An arginine on a strand of the biotin attachment protein sits amid the site studied here, its positive charge set among glutamates and small hydrophobic patches. The binder is an antibody Fv, with heavy (HC) and light (LC) chains numbered sequentially rather than by an antibody scheme. All structures and outcomes are model predictions, untested by experiment.

Target sequence: MAEYTVVLPQYGMGMQDGEIVRWLKQPGDVVNEGDTLVEVEAAKTTVEVPSPVSGTLTRIVAEVGETIDVRAPIAIIETA

Starting binder: VH: QVQLVQSGSELKKPGASVKVSCKASGYTSINYDMHWVRQAPGQGLEWMGWINVAIGKTTYADDFKGRFVFSLDTSVSTAYLQISSLKAEDTAVYYCARDNRRILEIDYWGQGTLVTVSS VL: DIVMTQSPLSLPVTPGEPASISCKSSQSLLSNNGVIIYLAWYLQKPGQSPQLLIYWESKRASGVPDRFSGSGSGTDFTLKISRVEAEDVGVYYCKQSLTGHAFGQGTKLEIK

Co-folded model of the target and the binder:
Amino acid sequence: MAEYTVVLPQYGMGMQDGEIVRWLKQPGDVVNEGDTLVEVEAAKTTVEVPSPVSGTLTRIVAEVGETIDVRAPIAIIETA
Amino acid sequence: QVQLVQSGSELKKPGASVKVSCKASGYTSINYDMHWVRQAPGQGLEWMGWINVAIGKTTYADDFKGRFVFSLDTSVSTAYLQISSLKAEDTAVYYCARDNRRILEIDYWGQGTLVTVSS
Amino acid sequence: DIVMTQSPLSLPVTPGEPASISCKSSQSLLSNNGVIIYLAWYLQKPGQSPQLLIYWESKRASGVPDRFSGSGSGTDFTLKISRVEAEDVGVYYCKQSLTGHAFGQGTKLEIK
């Protein structure tokens, strides 16, 4: 019943945004805490964003090719 | 240009059914979730529920479990609200409204469909 | 269920003057990660569908004039219009989207 809003973490000092490169999970997928959800490019470096919780990925907020600010939503995970 | 165009007004008798359509255009319509919102004459807005299109899951607010059914026809980018066993208190304007994934909020509304239920 | 309570329910305003509308939620609208506040404001002009003004408490929707601003904390939220124009008349609704969705009862803004 609970929904968890996944946000783009700040990975480096001075990071302000990142571009969504590739989703490794799809809506409907069961995810475990620590599973890589998405690859993001920030300052020529690609970083992996892990799931912060276990649950079901129900919505992708940030689509491939979009630039997302640090701490902005990128996905919704429904937790038990 | 995002547009949600709803079917025309309906005049129905108690006990009948109605199906309101909401045709989406100007975006990849089936990739965005759809809400339904009711507004009785002279009253405020009442959230009825929504469809998460990506996983095919419908959610209804408690007062709308039973006689209200949301559905989608992706081949024509059209969402539907069906109300069965119509009652006089179902008289209202019914809105479809798009959930913008980027902001997690309703950002566009249809023009509304008046359904009048009277003897 | 989260209850949204607006005040005032009716707000007469002279054009050019500021206006302020209050919305209170029965519980916090802050997301589980502590980052996003799921509070939005809508305007329904006479005879029209609602339109989004503010989302996430304080973000203006695209095309919304900067005279509209949102603020708040925890359970107390405010929509401000710095200088009311005639086109601003209508009914203003707050809405929570943290658990399901729920609108406030509306605030009718009128000129004079």
């Amino acid at each position: 019943m609970a929904e968890y809003t996944v946000v783009l973490p700040q990975y480096g000092m001075g990071m302000q945004d990142g571009e969504i490169v590739r989703w490794l999970k799809q809506p409907g997928d069961v995810v475990n805490e620590g599973d890589t959800l998405v690859e993001v490019e920030a300052a020529k470096t690609t970083v992996e964003v892990p799931s912060p919780v276990s649950g079901t990925l129900t919505r992708i907020v940030a689509e491939v090719g979009e630039t997302i600010d640090v701490r902005a939503p990128i996905a919704i995970i429904e937790t038990a | 240009q995002v547009q949600l165009v709803q079917s025309g007004s309906e005049l129905k008798k108690p006990g009948a059914s109605v199906k309101v359509s909401c045709k989406a255009s100007g975006y990849t319509s089936i990739n965005y979730d759809m809400h339904w919102v009711r507004q009785a004459p002279g009253q405020g807005l009442e959230w009825m529920g929504w469809i998460n299109v990506a996983i095919g899951k419908t959610t209804y607010a408690d007062d709308f479990k039973g006689r209200f059914v949301f559905s989608l026809d992706t081949s024509v980018s059209t969402a539907y609200l069906q109300i069965s066993s119509l009652k006089a208190e179902d008289t209202a304007v019914y809105y479809c409204a798009r959930d913008n994934r980027r902001i997690l909020e309703i950002d566009y509304w249809g023009q509304g469909t008046l359904v009048t239920v009277s003897s | 269920d989260i209850v949204m309570t607006q005040s005032p329910l009716s707000l007469p305003v002279t054009p050019g003057e500021p206006a302020s509308i209050s919305c209170k939620s029965s519980q916090s609208l802050l997301s589980n990660n502590g980052v996003i506040i799921y509070l939005a404001w809508y305007l329904q002009k006479p005879g029209q569908s609602p339109q989004l003004l503010i989302y996430w408490e304080s973000k203006r929707a695209s095309g919304v004039p900067d005279r509209f601003s949102g603020s708040g904390s925890g359970t107390d939220f405010t929509l401000k219009i710095s200088r009311v124009e005639a086109e601003d008349v209508g009914v203003y609704y707050c809405k929570q989207s943290l658990t399901g969705h729920a609108f406030g009862q509306g605030t009718k803004l009128e000129i004079k």

That arginine, target Arg59, begins in salt bridges with HC Asp33 and HC Asp99. The second HC loop covers target Pro27 and Thr58, the third reaches Val61 and Glu66, and the LC lies along Glu3 to Thr5 and over Pro73. Each step mutates the current lead, initially the starting binder.

## Step 1: HC R102I and LC V35L

HC Arg102 forms a salt bridge with target Glu66, while LC Val35 grazes target Arg71. The prediction for HC R102I with LC V35L is a large regression from the current lead. No reliable binding pose emerges. Isoleucine cannot pair with a glutamate, a plausible cause, though the two mutations are not separated.

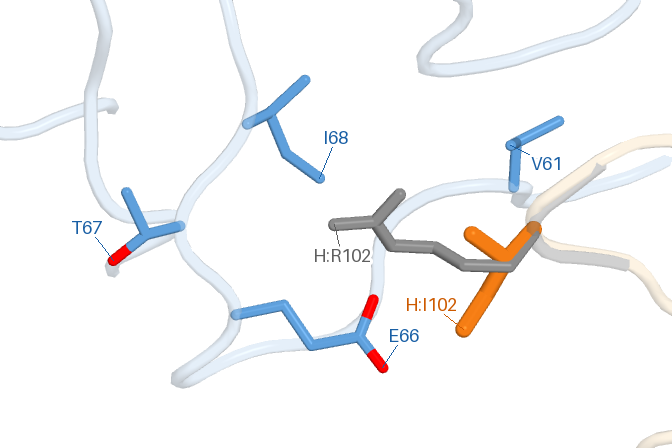
HC R102I overlaid on the earlier pose near target Val61, Glu66, Thr67 and Ile68, with the old side chain gray, the new one orange and target residues blue. Dashes in these pictures mark polar contacts in a single prediction; only those that persist from model to model count as bonds in the text.

## Step 2: HC I55Y

HC Ile55 rests against target Pro27 and Thr58. Carrying I55Y, the binder forms a predicted interaction weaker than that of the current lead. Tyrosine keeps both partners and adds target Gly28, so wider contact brings no benefit. A compact aliphatic group may fit this patch more comfortably than a ring.

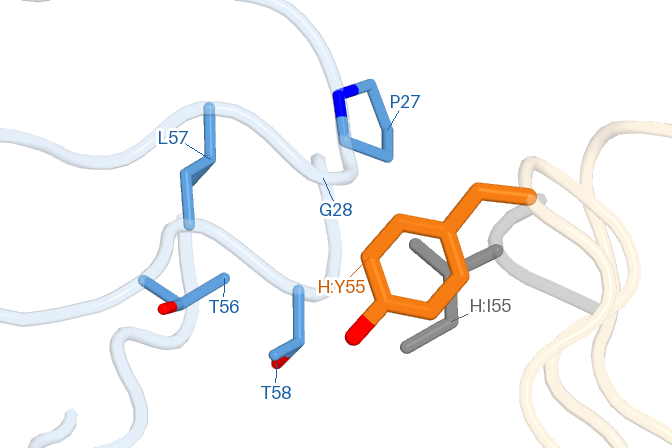
HC I55Y with target Pro27, Gly28, Thr56, Leu57 and Thr58.

## Step 3: HC D33N

HC Asp33 is one of the salt-bridge partners of target Arg59. The binder with D33N far outperforms the current lead in predicted binding, and replaces it.

Asparagine lies against Arg59 without the charge pairing, and HC Trp50 loses touch with that arginine. Nearby, HC Ser29 and Asn31 gain hydrogen bonds to target Glu63, and Asn31 also meets target Ile60. With HC Asp99 already balancing Arg59, shedding a negative charge may let this loop settle closer to an acidic surface.

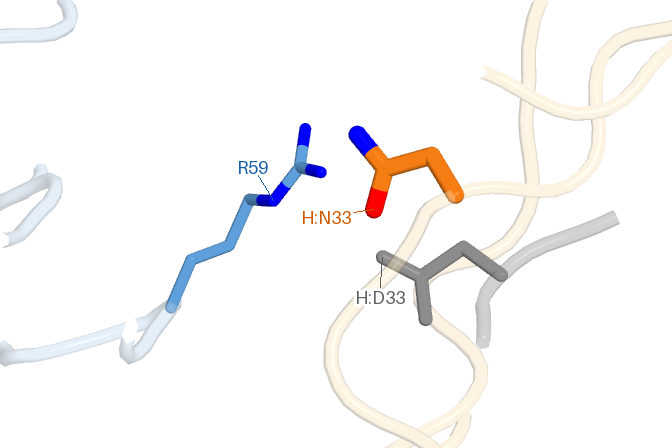
HC D33N beside target Arg59.

## Step 4: HC I103T

HC Ile103 has no persistent contact with the target. Given I103T, the binder is expected to bind less well. Threonine makes no steady contact either, and HC Arg101 newly touches target Val61. The contacts do not explain the loss; isoleucine may help shape its own loop.

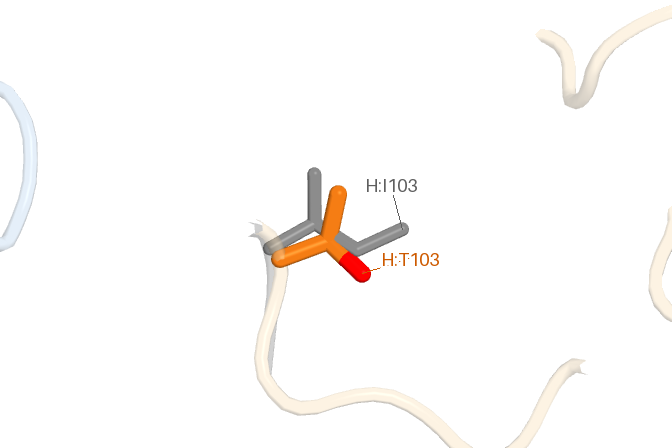
HC I103T, with no target residue close enough to draw.

## Step 5: HC I55Y and HC R102E

HC Ile55 covers target Pro27 and Thr58, and HC Arg102 pairs with target Glu66. For I55Y with R102E, the computed result is a steep drop from the current lead. The model finds no dependable pose. Tyrosine alone was already unfavorable in step 2, and a glutamate facing Glu66 probably adds repulsion where there was attraction.

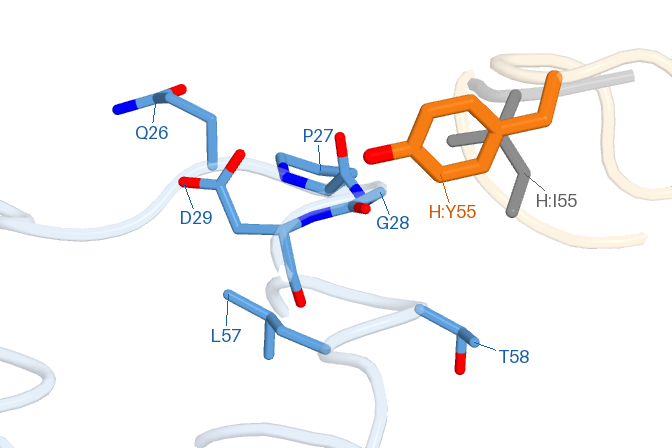
HC I55Y overlaid on the earlier pose near target Gln26, Pro27, Gly28, Asp29, Leu57 and Thr58.

## Step 6: HC D99R

HC Asp99 supplies the remaining salt bridge to target Arg59. With D99R, the modelled interaction is much weaker than the current lead's. The complex has no trustworthy pose. The mutation puts a long, positive side chain against another arginine, so repulsion and crowding are both likely.

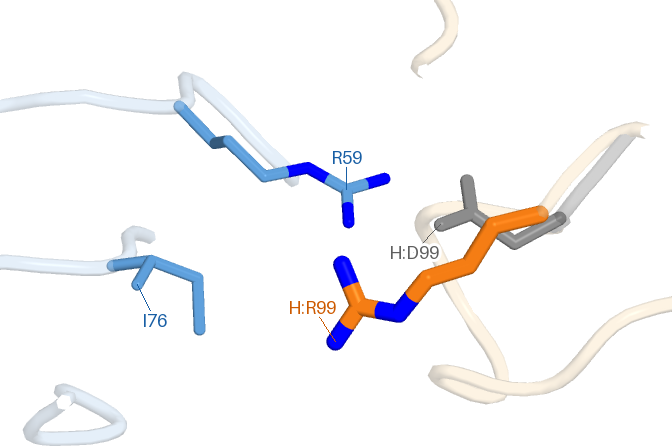
HC D99R overlaid on the earlier pose near target Arg59 and Ile76.

## Step 7: LC S31D

LC Ser31 makes no lasting contact with the target. The S31D variant surpasses the current lead in predicted binding and is carried forward.

Aspartate only brushes target Thr5, but its neighbors shift. LC Asn32 gains a hydrogen bond to the Thr5 backbone, and LC Asn33 trades packing on target Tyr4 for Val7. The benefit seems indirect, perhaps because this short polar side chain holds the loop in a shape that suits the target strand.

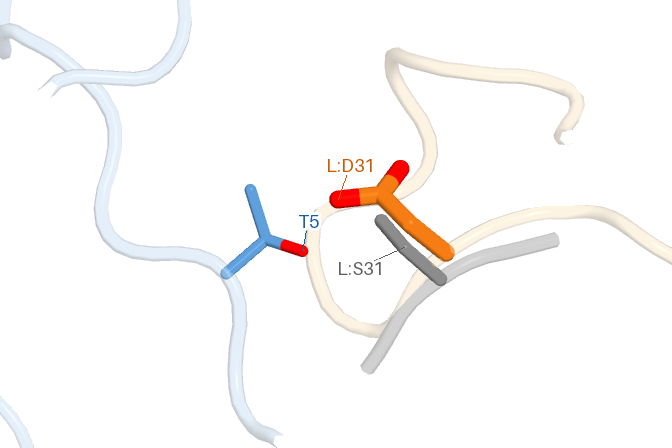
LC S31D beside target Thr5.

## Step 8: LC D31L and LC G34D

LC Asp31 lightly touches target Thr5, as LC Gly34 does target Arg71. If the binder receives D31L and G34D, it is predicted to bind far worse.

Leucine packs against Thr5, while the new aspartate finds no steady partner. LC Asn32 and Asn33 lose their hydrogen bonds to the Thr5 backbone, and Asn33 leaves target Val7, although HC Arg102 gains a hydrogen bond to the target Thr67 backbone. Either mutation could distort the LC loop, through added bulk or the loss of glycine's flexibility.

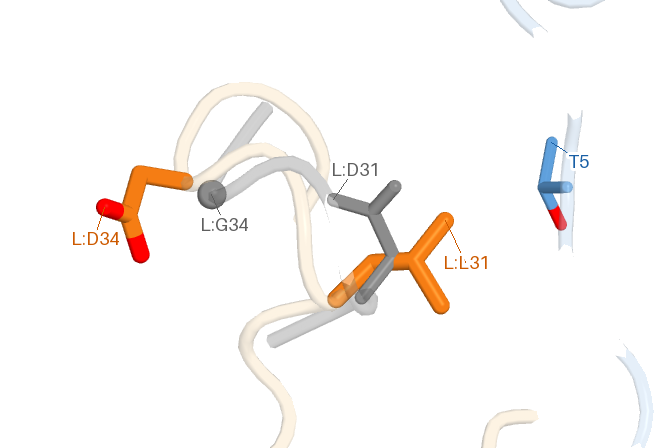
LC D31L and LC G34D, with target Thr5.

## Step 9: HC S29Y and LC V35P

HC Ser29 hydrogen-bonds to target Glu63, and LC Val35 leans on target Arg71. Together, S29Y and V35P give a large predicted setback from the current lead.

Tyrosine loses the Glu63 bond, and HC Asn31 leaves target Ile60. Proline still meets Arg71, but LC Asn32 loses target Tyr4 and the Thr5 backbone, while LC Asn33 picks up Tyr4. Both loops appear disturbed, so neither mutation can be singled out.

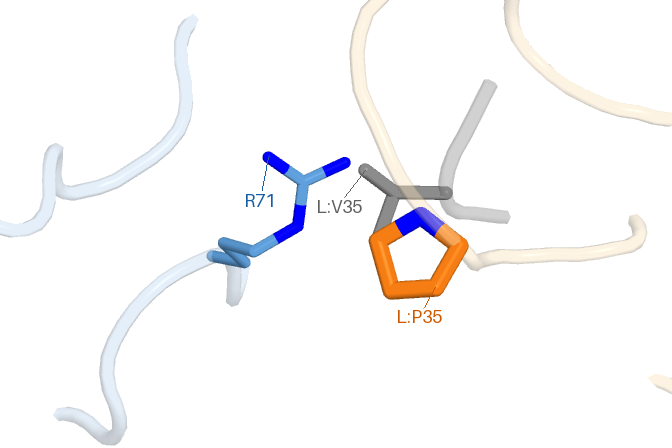
LC V35P beside target Arg71.

## Step 10: HC L104Y and LC N32A

HC Leu104 nestles among target Val61, Pro73 and Ile76. LC Asn32 touches target Tyr4 and hydrogen-bonds to the Thr5 backbone. Bearing L104Y and N32A, the binder makes a far weaker computed interaction than the current lead. No convincing pose is found. Tyrosine may overfill the hydrophobic patch, and alanine has no side-chain hydrogen bond to offer; either could be responsible.

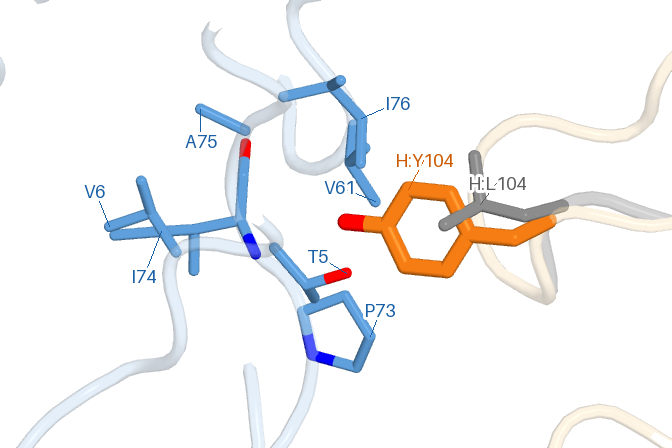
HC L104Y overlaid on the earlier pose near target Thr5, Val6, Val61, Pro73, Ile74, Ala75 and Ile76.

## Step 11: HC N33Y and LC N33D

HC Asn33 lies against target Arg59, while LC Asn33 bonds to the target Thr5 backbone and touches Val7. The variant with HC N33Y and LC N33D falls far short of the current lead in predicted binding. Its placement on the target is unresolved. A ring may crowd Arg59, and aspartate lacks asparagine's side-chain hydrogen-bond donor, but their shares are unknown.

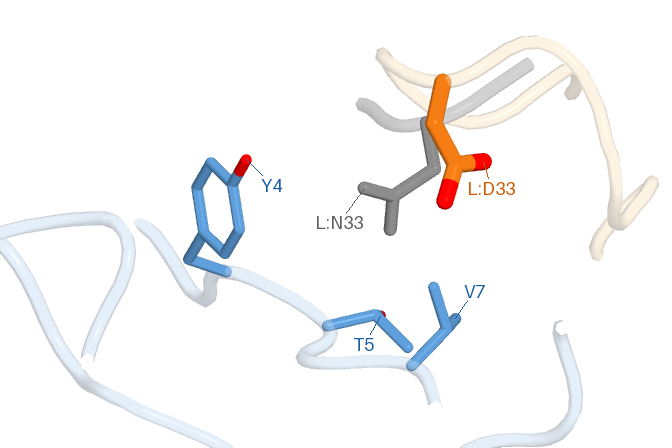
LC N33D overlaid on the earlier pose near target Tyr4, Thr5 and Val7.

## Step 12: HC N52L

HC Asn52 hydrogen-bonds to the backbone of target Thr58. With N52L, the binder is expected to hold the target less well.

Leucine merely packs on Thr58. HC Trp50 loses contact with target Glu3 and HC Leu104 with target Val61, while the HC Asn31 backbone gains a hydrogen bond to target Arg59. A greasy side chain of similar size probably leaves the Thr58 backbone without its polar partner.

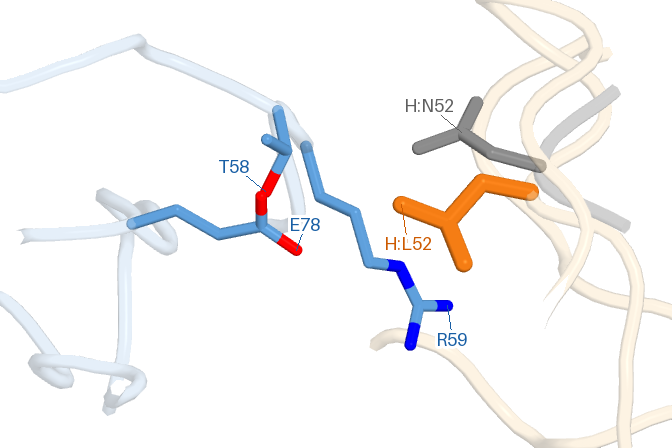
HC N52L with target Thr58, Arg59 and Glu78.

## Step 13: HC N33H

HC Asn33 sits against target Arg59. The forecast for N33H is a decline from the current lead.

Histidine keeps that contact, and HC Leu104 also reaches Arg59. However, HC Ser29 loses target Glu63, HC Asn31 loses target Ile60, and HC Trp50 loses target Glu3. Part of the gain from step 3 is undone, suggesting that this position needs small size as well as neutrality.

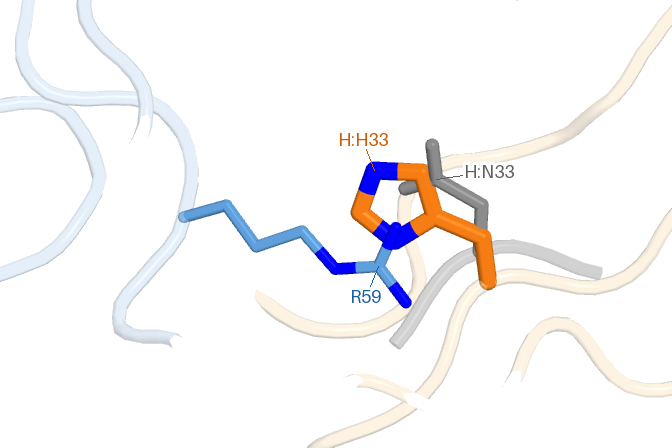
HC N33H beside target Arg59.

## Step 14: HC R102G

HC Arg102 pairs with target Glu66 and lies along Ile68. Carrying R102G, the binder has a much weaker modelled interaction than the current lead.

Glycine only skims target Val61 and Pro73, and a new hydrogen bond from the HC Asn31 backbone to target Arg59 does not compensate. This mutation isolates the position. Together with steps 1 and 5, it suggests that arginine's charge and reach matter, though glycine may also loosen the loop.

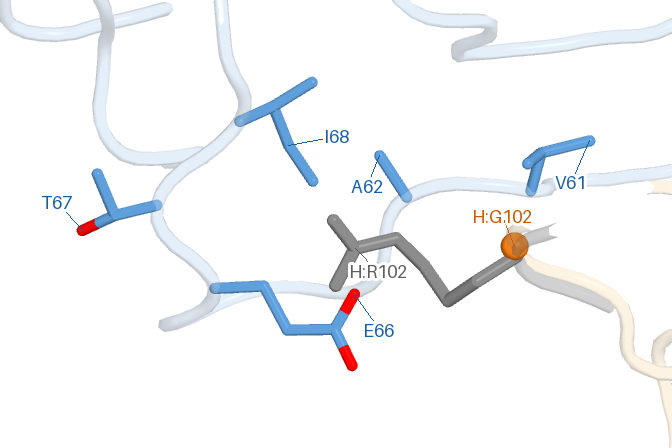
HC R102G with target Val61, Ala62, Glu66, Thr67 and Ile68.

## Step 15: HC D107G and LC G100P

Neither HC Asp107 nor LC Gly100 touches the target steadily. The binder with D107G and G100P outdoes the current lead in predicted binding, and both mutations are kept.

The new residues also stay clear of the target. HC Arg101 gains packing on target Val61, HC Arg102 a hydrogen bond to the target Thr67 backbone, and LC Thr99 a hydrogen bond to target Glu3. The third loop of each chain may be repositioned, but neither mutation can be credited alone. Those arginine contacts also appeared in steps 4 and 8, so they are not a full explanation.

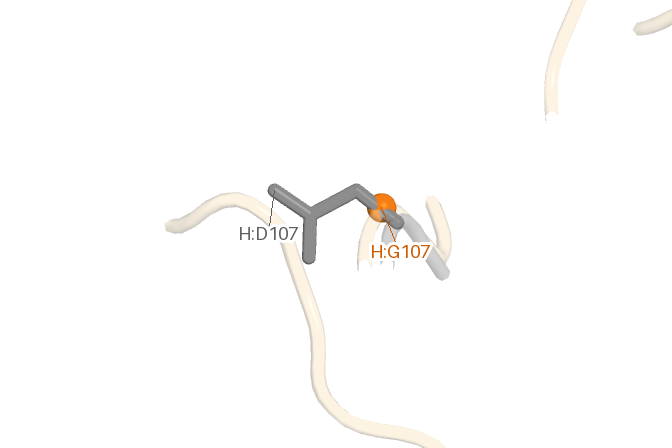
HC D107G, with no target residue near enough to draw.

## The resulting design

The best design overall combines HC D33N, HC D107G, LC S31D and LC G100P. It is predicted to bind far better than the starting binder, with a confidently modelled interface.

Final binder: VH: QVQLVQSGSELKKPGASVKVSCKASGYTSINYNMHWVRQAPGQGLEWMGWINVAIGKTTYADDFKGRFVFSLDTSVSTAYLQISSLKAEDTAVYYCARDNRRILEIGYWGQGTLVTVSS VL: DIVMTQSPLSLPVTPGEPASISCKSSQSLLDNNGVIIYLAWYLQKPGQSPQLLIYWESKRASGVPDRFSGSGSGTDFTLKISRVEAEDVGVYYCKQSLTPHAFGQGTKLEIK

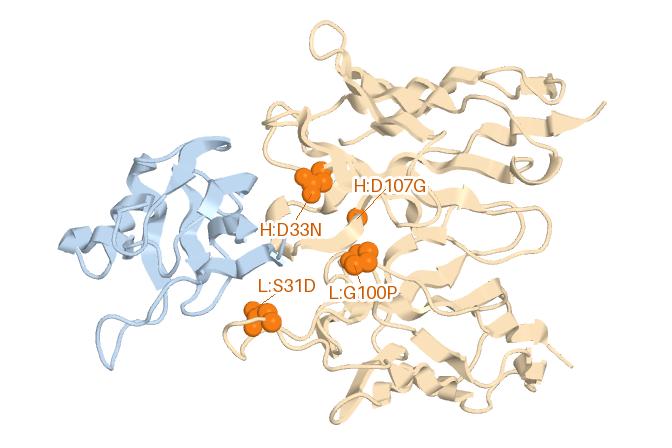
The whole final complex, with the target pale blue, the binder pale orange and side chains that differ from the start as orange spheres.

## What this target wants

The predictions favor an acidic partner for target Arg59 at HC 99, with a small, neutral asparagine at HC 33. They favor arginine at HC 102, facing target Glu66. The final model also pairs HC Arg101 with target Glu63 and Glu66, and HC Lys57 with target Glu78, though neither position is varied.

Exposed target backbone appears to suit asparagines: HC Asn52 at Thr58, and LC Asn32 and Asn33 at Thr5, helped indirectly by LC Asp31. Small polar HC Ser29 and Asn31 serve target Glu63. The hydrophobic patches seem to prefer aliphatic side chains, with HC Ile55 on target Pro27 and HC Leu104 among target Val61, Pro73 and Ile76. For HC Ser29, HC Leu104 and the LC asparagines, the evidence comes only from paired mutations.

The predictions argue against reversing the charge at HC 99 or 102, placing rings at HC 33 or 55, and trading a backbone hydrogen bond for hydrophobic packing. They also favor care with residues that barely meet the target, such as HC Ile103 and LC Asp31, which may set the shape of the loops that do.